# A nanobody against TATA-box binding protein

The target was TATA-box binding protein.

Target sequence: MRIREPKTTALIFVSGKMVVTGAKSEEQSKLAARKYARIIQKLGFPARFNEFKIQNIVGSCDVKFPIRLEGLACAHGHFSSYEPELFPGLIYRMVKPKIVLLIFVSGKIVLTGAKVREEIYQAFENIYPVLTDFRKT

Starting nanobody (numbered sequentially along the chain): QVQLAETGGGLVQPGGARTLSCAASESSIRFPFMGWYRQAPGKPRELVAEIAHNGKTRYGDSLKGRFTISRDNAANTVNLQMNNLAPEDTALYYCNALRVVRLLPFDYWGQGTQVTVSS

Backbone model:
Amino acid sequence: MRIREPKTTALIFVSGKMVVTGAKSEEQSKLAARKYARIIQKLGFPARFNEFKIQNIVGSCDVKFPIRLEGLACAHGHFSSYEPELFPGLIYRMVKPKIVLLIFVSGKIVLTGAKVREEIYQAFENIYPVLTDFRKT
Amino acid sequence: QVQLAETGGGLVQPGGARTLSCAASESSIRFPFMGWYRQAPGKPRELVAEIAHNGKTRYGDSLKGRFTISRDNAANTVNLQMNNLAPEDTALYYCNALRVVRLLPFDYWGQGTQVTVSS
Repeated sequence: MRIREPKTTALIFVSGKMVVTGAKSEEQSKLAARKYARIIQKLGFPARFNEFKIQNIVGSCDVKFPIRLEGLACAHGHFSSYEPELFPGLIYRMVKPKIVLLIFVSGKIVLTGAKVREEIYQAFENIYPVLTDFRKT
Repeated sequence: QVQLAETGGGLVQPGGARTLSCAASESSIRFPFMGWYRQAPGKPRELVAEIAHNGKTRYGDSLKGRFTISRDNAANTVNLQMNNLAPEDTALYYCNALRVVRLLPFDYWGQGTQVTVSS
């Protein structure tokens, strides 16, 4: 389920819980969750907005250089899953902070799984030297 | 819909060995990472071992090389071989699997299996 303002996606579970993704701020995430709840109410389901909680903060950036993912996966294999036939990016499971990074050949990076914004910034600071070591020249 | 089922827990003597096994309910799902965590009473949950789909492994700092993780991708199972067990290894052991769906990480957890090492 998707709405345009704020542009978001809802994942709806059999339990009746809903996870809202794609918002650019906490306020927009809360607004989107309320909109989705009202849509479900209009469909005749007994929905209400009982609880809002940030479950996942997502950051994205572009380091503006291409990355040798095969080399990165080899050197950092303990943290990396790279199966390009299944997913075009490298999945990096960072320990401190506990963040999942999706790293693409293009230099685009998605940082996900954070509970606070500081974890996104710290994860990027931690991964940036690794990305530069595997810059494609 | 994904459920993880742990087996192999129980009582073991110090110095003993035990193999934990975990199976995912859905064999068609690919997990970039599967692993084992443990939680002793009054302590936070800690990483025991993690294994990527390509077989690369990572171990928690406190294990001193006594544990070995392996996985069978076709069966969607992950095993933990534990050797030279000590009382400090007594904990509830949880299976974990990571899945990425539409750029979002989802961690799945089992109910846990108790391993008790008693003298």

All complexes described here were modelled, so structures and binding outcomes alike are predictions rather than measurements.

Trial 1. H53S in CDR2 was combined with P105V in CDR3. His53 had grazed the target's Ser81 and Glu83, while Pro105 lay against its Val100 and Thr112. The modelled interface improved greatly, and this design became the template. Ser53 hydrogen-bonded to both Ser81 and Glu83, Val105 added the target's Leu102 to the proline's contacts, and the binder's Arg30 gained a salt bridge to Glu83. A small hydroxyl probably suited the polar loop, and a branched hydrocarbon the strands, but their contributions could not be separated.

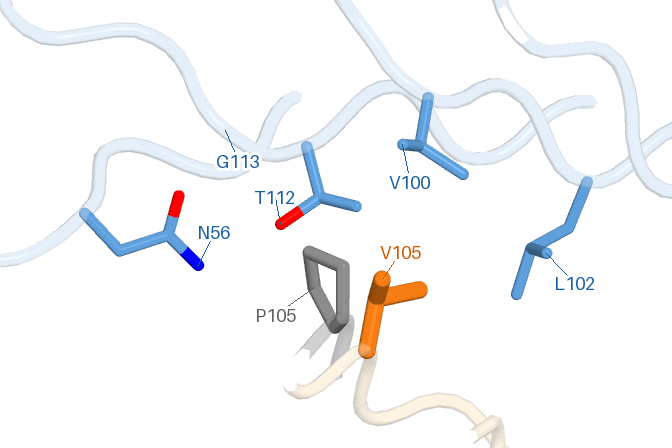
P105V near target Val100, Leu102 and Thr112, with the old side chain gray, the new one orange and target residues blue. Throughout, dashed lines are the polar contacts of just the one model drawn; only those that persist from model to model count as bonds in the text.

Trial 2. S53T altered the serine bonded to the target's Ser81 and Glu83, and R102G removed a CDR3 side chain that skimmed its Phe87. The variant was less likely to bind, by the model, and was dropped. Thr53 kept only the Glu83 hydrogen bond, and Gly102 made little contact. The added methyl may have misaligned the hydroxyl, although glycine could also have loosened CDR3.

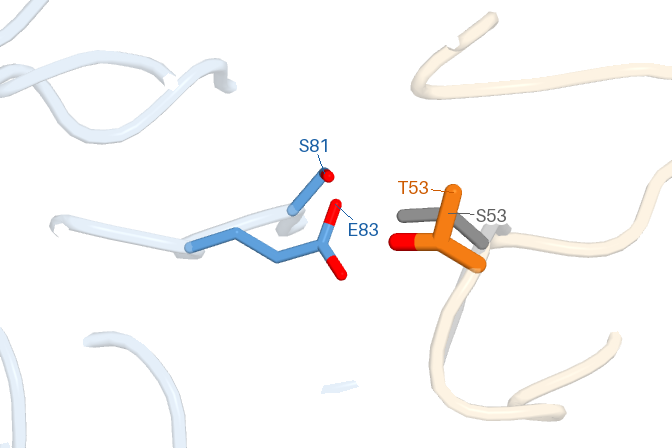
S53T beside target Ser81 and Glu83.

Trial 3. P32A and E50Y replaced a CDR1 proline resting on the target's Ile91 and a CDR2 glutamate salt-bridged to its Arg93. The modelled interface deteriorated sharply, so the template stayed. The binder shifted, Ala32 found no steady partner, and Tyr50 hydrogen-bonded to the target's Glu83 and Tyr82 backbone. These bonds apparently could not repay the lost charge pair and packing.

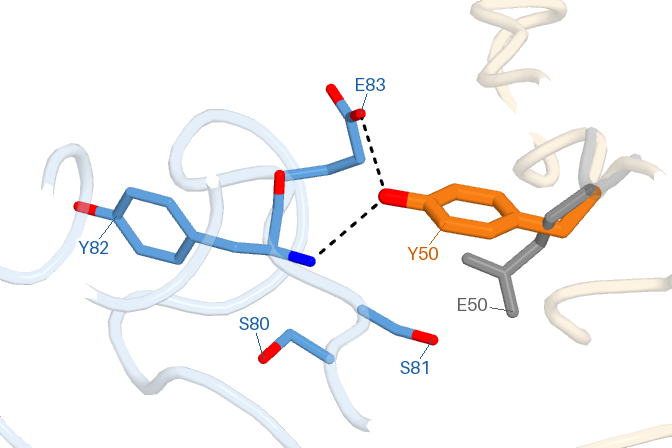
E50Y near target Ser81, Tyr82 and Glu83, with the old binder laid onto the new pose.

Trial 4. R58H changed a CDR2 arginine that lay against the target's Phe79 and Val95. By the model, binding became less likely, and the mutation was set aside. His58 retained only Phe79, perhaps because it lacked the reach for Val95.

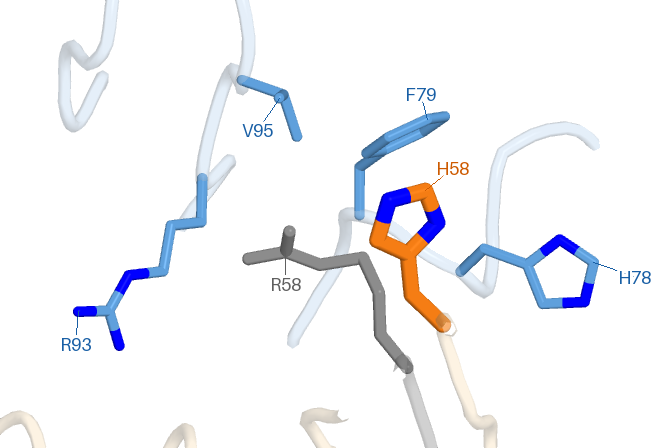
R58H among target His78, Phe79, Arg93 and Val95.

Trial 5. R58V put a branched hydrocarbon in place of the same arginine, the neighbour of target Phe79 and Val95. The modelled interface deteriorated, leaving the template unchanged. Val58 touched the target's His78 and Phe79 but missed Val95, suggesting that a short nonpolar group was a poor substitute.

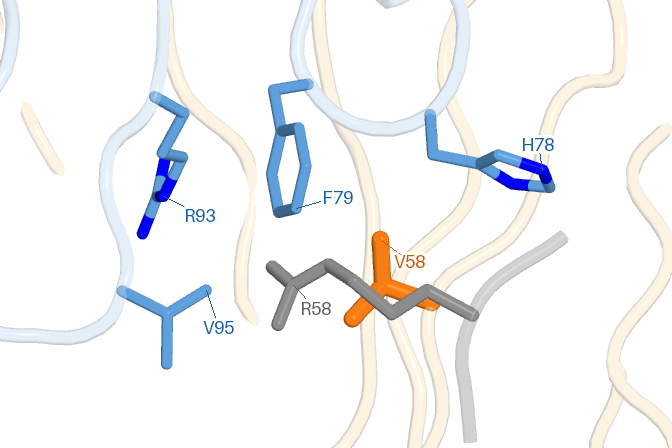
R58V among target His78, Phe79, Arg93 and Val95.

Trial 6. R58F again replaced that arginine, while L98S removed a CDR3 leucine lying against the target's Arg93. This pair was far less likely to bind, by the model, and was discarded. No reliable binding position emerged, so contacts could not explain the result.

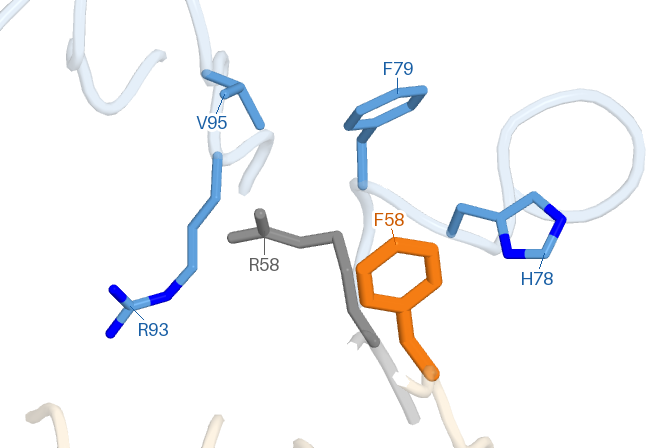
R58F with target His78, Phe79, Arg93 and Val95.

Trial 7. F33V shrank the CDR1 ring that touched the target's Phe79, Ser80, Ser81 and Arg93, and E50W replaced Arg93's acidic partner. The modelled interface deteriorated severely, and neither mutation was kept. The binder could not be placed with confidence, plausibly because a broad packing surface and a salt bridge had been removed together.

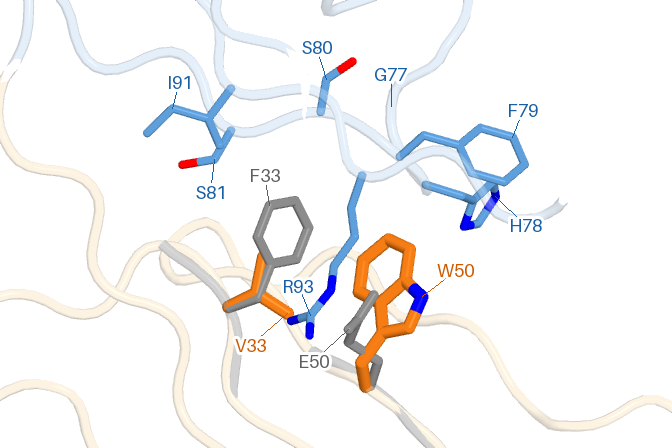
F33V and E50W near target Phe79, Ser81 and Arg93, with the variant laid onto the earlier design's pose.

Trial 8. R30S shortened the CDR1 arginine that paired with the target's Glu83 and leaned on its Leu86. The model made this variant less likely to bind, so Arg30 stayed. Ser30 only brushed those residues, presumably lacking both the charge and the length to engage them.

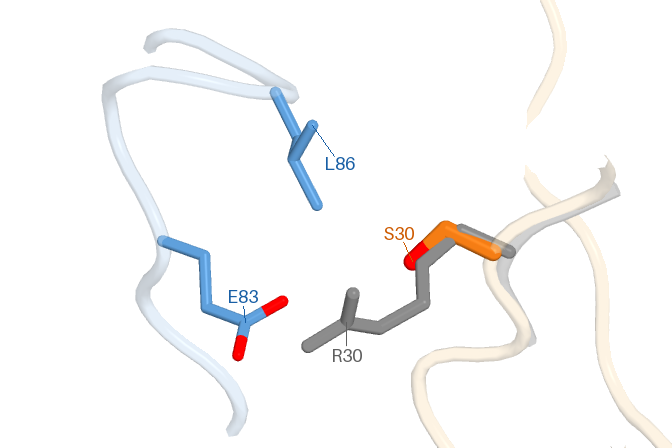
R30S beside target Glu83 and Leu86.

Trial 9. T57A trimmed a CDR2 threonine that shared a backbone hydrogen bond with the target's His78. The modelled interface improved, and the variant became the template. Ala57 made only faint contact with His78, so the contacts did not explain the gain.

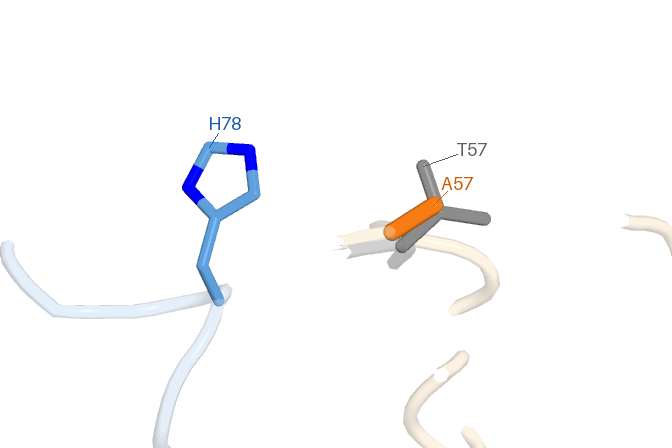
T57A beside target His78.

Trial 10. F33V and S53A removed the ring spanning the target's Phe79, Ser80, Ser81 and Arg93, and the hydroxyl bonded to its Ser81 and Glu83. Binding became much less likely, by the model, and the template stood. No trustworthy arrangement was found. Both variants carrying Val33 had behaved this way, hinting that the ring mattered, though neither isolated it.

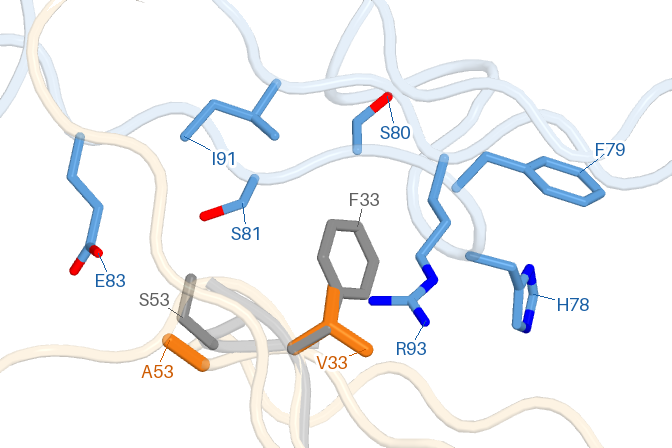
F33V and S53A near target Phe79, Ser81, Glu83 and Arg93, with the variant laid onto the earlier design's pose.

Trial 11. R58H was paired with D107E in CDR3. In this template Arg58 touched the target's Phe79, and Asp107 formed a salt bridge with its Arg93. The result was more likely to bind, by the model, and both mutations entered the template. His58 kept Phe79 and hydrogen-bonded to the target's His78 backbone, while Glu107 bridged to both Arg93 and the target's Lys98. Since R58H alone had been unfavourable, the longer acid was a plausible source of the gain, but histidine might also have behaved differently beside Ala57.

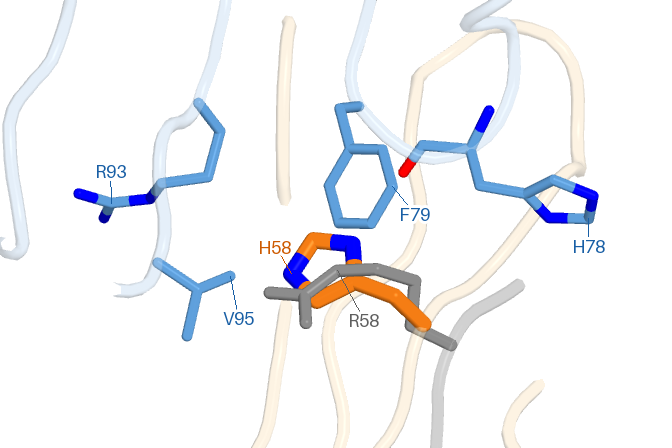
R58H with target His78, Phe79, Arg93 and Val95.

Trial 12. N54S changed a CDR2 asparagine hydrogen-bonded to the backbone of the target's Gly77. The modelled interface was essentially unchanged, and the template was retained. Ser54 merely skimmed the target's Gly77 and Ser80, suggesting that the lost bond had contributed little.

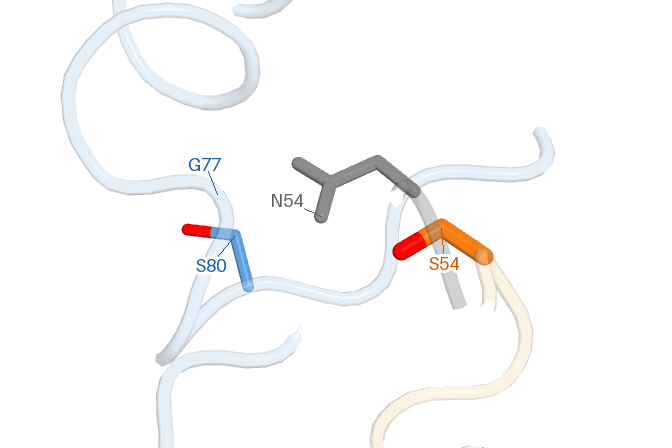
N54S beside target Gly77 and Ser80.

Trial 13. H58R and V105P restored two starting residues. His58 had engaged the target's His78 backbone and Phe79, and Val105 its Val100 and Thr112. The modelled interface deteriorated markedly, and both reversions were rejected. Arg58 lost the hydrogen bond and sat near the target's Arg93, where like charges may have repelled. Pro105 kept the valine's partners and added Gly113, but elsewhere CDR3 lost contact with the target's Phe87 and Phe104.

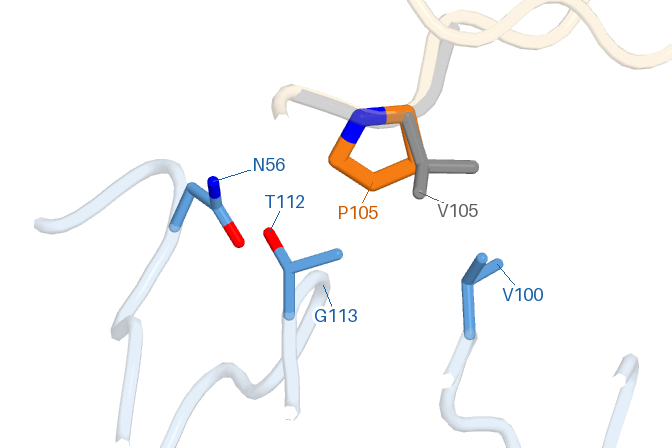
V105P near target Val100, Thr112 and Gly113, with the old binder laid onto the new pose.

Trial 14. S53F substituted an aromatic ring for the serine bonded to the target's Ser81 and Glu83. By the model, the variant was far less likely to bind, and Ser53 remained. Phe53 lay against the target's Glu83 and Leu86, but both hydrogen bonds vanished, as did the salt bridge from the binder's Arg30. The site appeared to need a small polar group.

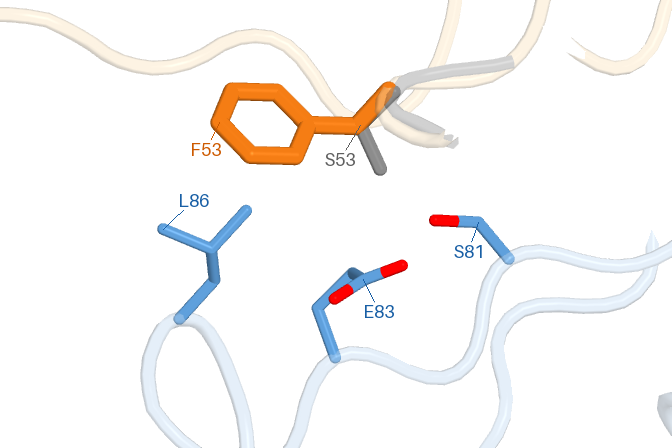
S53F near target Ser81, Glu83 and Leu86, with the old binder laid onto the new pose.

Trial 15. K56G removed a CDR2 lysine lying along the target's Gly77 and His78, and V105P replaced the valine on its Val100 and Thr112. The modelled interface deteriorated, so neither was adopted. Gly56 scarcely reached the target, while Pro105 kept both partners. CDR3 again lost contact with the target's Phe104, so proline may have reshaped the loop, though the missing lysine could also have mattered.

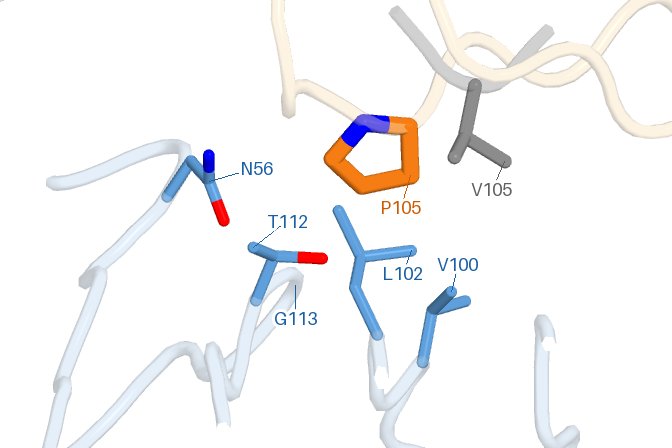
V105P near target Val100, Leu102 and Thr112.

Trial 16. P32N replaced the proline on the target's Ile91, and N96Q lengthened a CDR3 residue that grazed its Arg93. The pair proved much less likely to bind, by the model, and was not kept. Asn32 still touched Ile91 and Gln96 hydrogen-bonded to Arg93, while the binder's Asn54 lost its bond to Gly77. These contacts hardly explained so large a decline, but losing proline's rigidity may have unsettled CDR1.

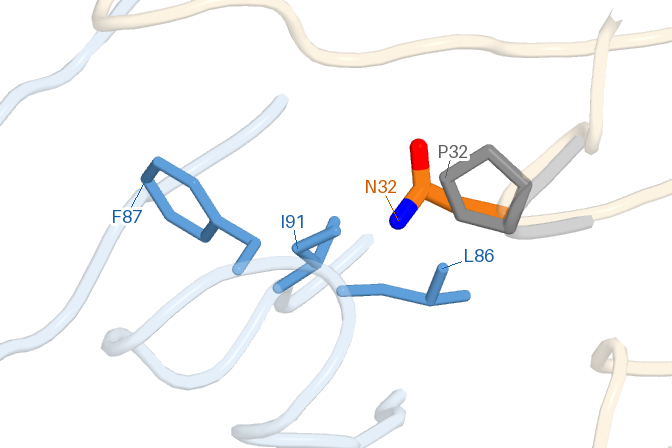
P32N near target Leu86, Phe87 and Ile91, with the old binder laid onto the new pose.

The best design came from trial 11 and carried H53S, T57A, R58H, P105V and D107E. By the model, it was far more likely to bind than the starting nanobody, and its interface was predicted with confidence.

Final sequence: QVQLAETGGGLVQPGGARTLSCAASESSIRFPFMGWYRQAPGKPRELVAEIASNGKAHYGDSLKGRFTISRDNAANTVNLQMNNLAPEDTALYYCNALRVVRLLVFEYWGQGTQVTVSS

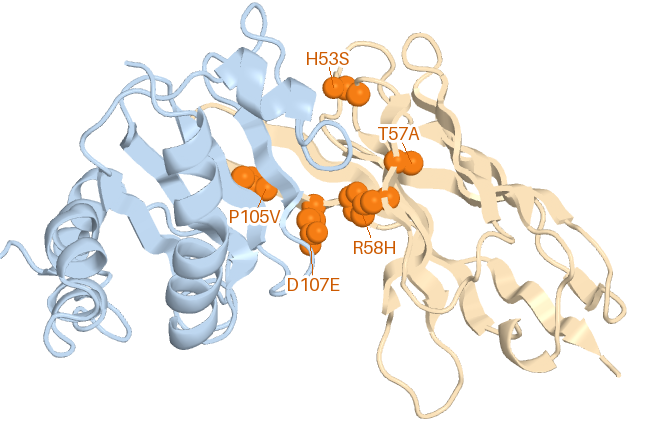
The whole final complex, with the target pale blue, the binder pale orange and side chains that differ from the start as orange spheres.

Along the target's loop from Gly77 to Leu86, the predictions favoured a small hydroxyl at binder position 53, bonded to Ser81 and Glu83, and a long, positive Arg30 reaching Glu83 and Leu86. The binder's Phe33 spanned this loop and the adjoining strand, and its Pro32 rested on the target's Ile91. Alanine was preferred to threonine at binder position 57, while position 54 tolerated serine.

Around the target's Arg93 and Lys98, the predictions favoured acids, with the binder's Glu50 pairing with the first and Glu107 with both. Histidine at binder position 58 was favoured only alongside Ala57 and Glu107. On the target's strands, the favoured design placed nonpolar CDR3 residues: Val100 against Ile91 and Leu102, Leu103 against Phe104, and Val105 against the target's Val100 and Thr112.

The predictions argued against bulk at binder position 53 and against shortening Arg30. Variants that replaced the binder's Pro32, Phe33 or Glu50, or restored Pro105, also fared worse, although each carried a second mutation that may have shared the blame.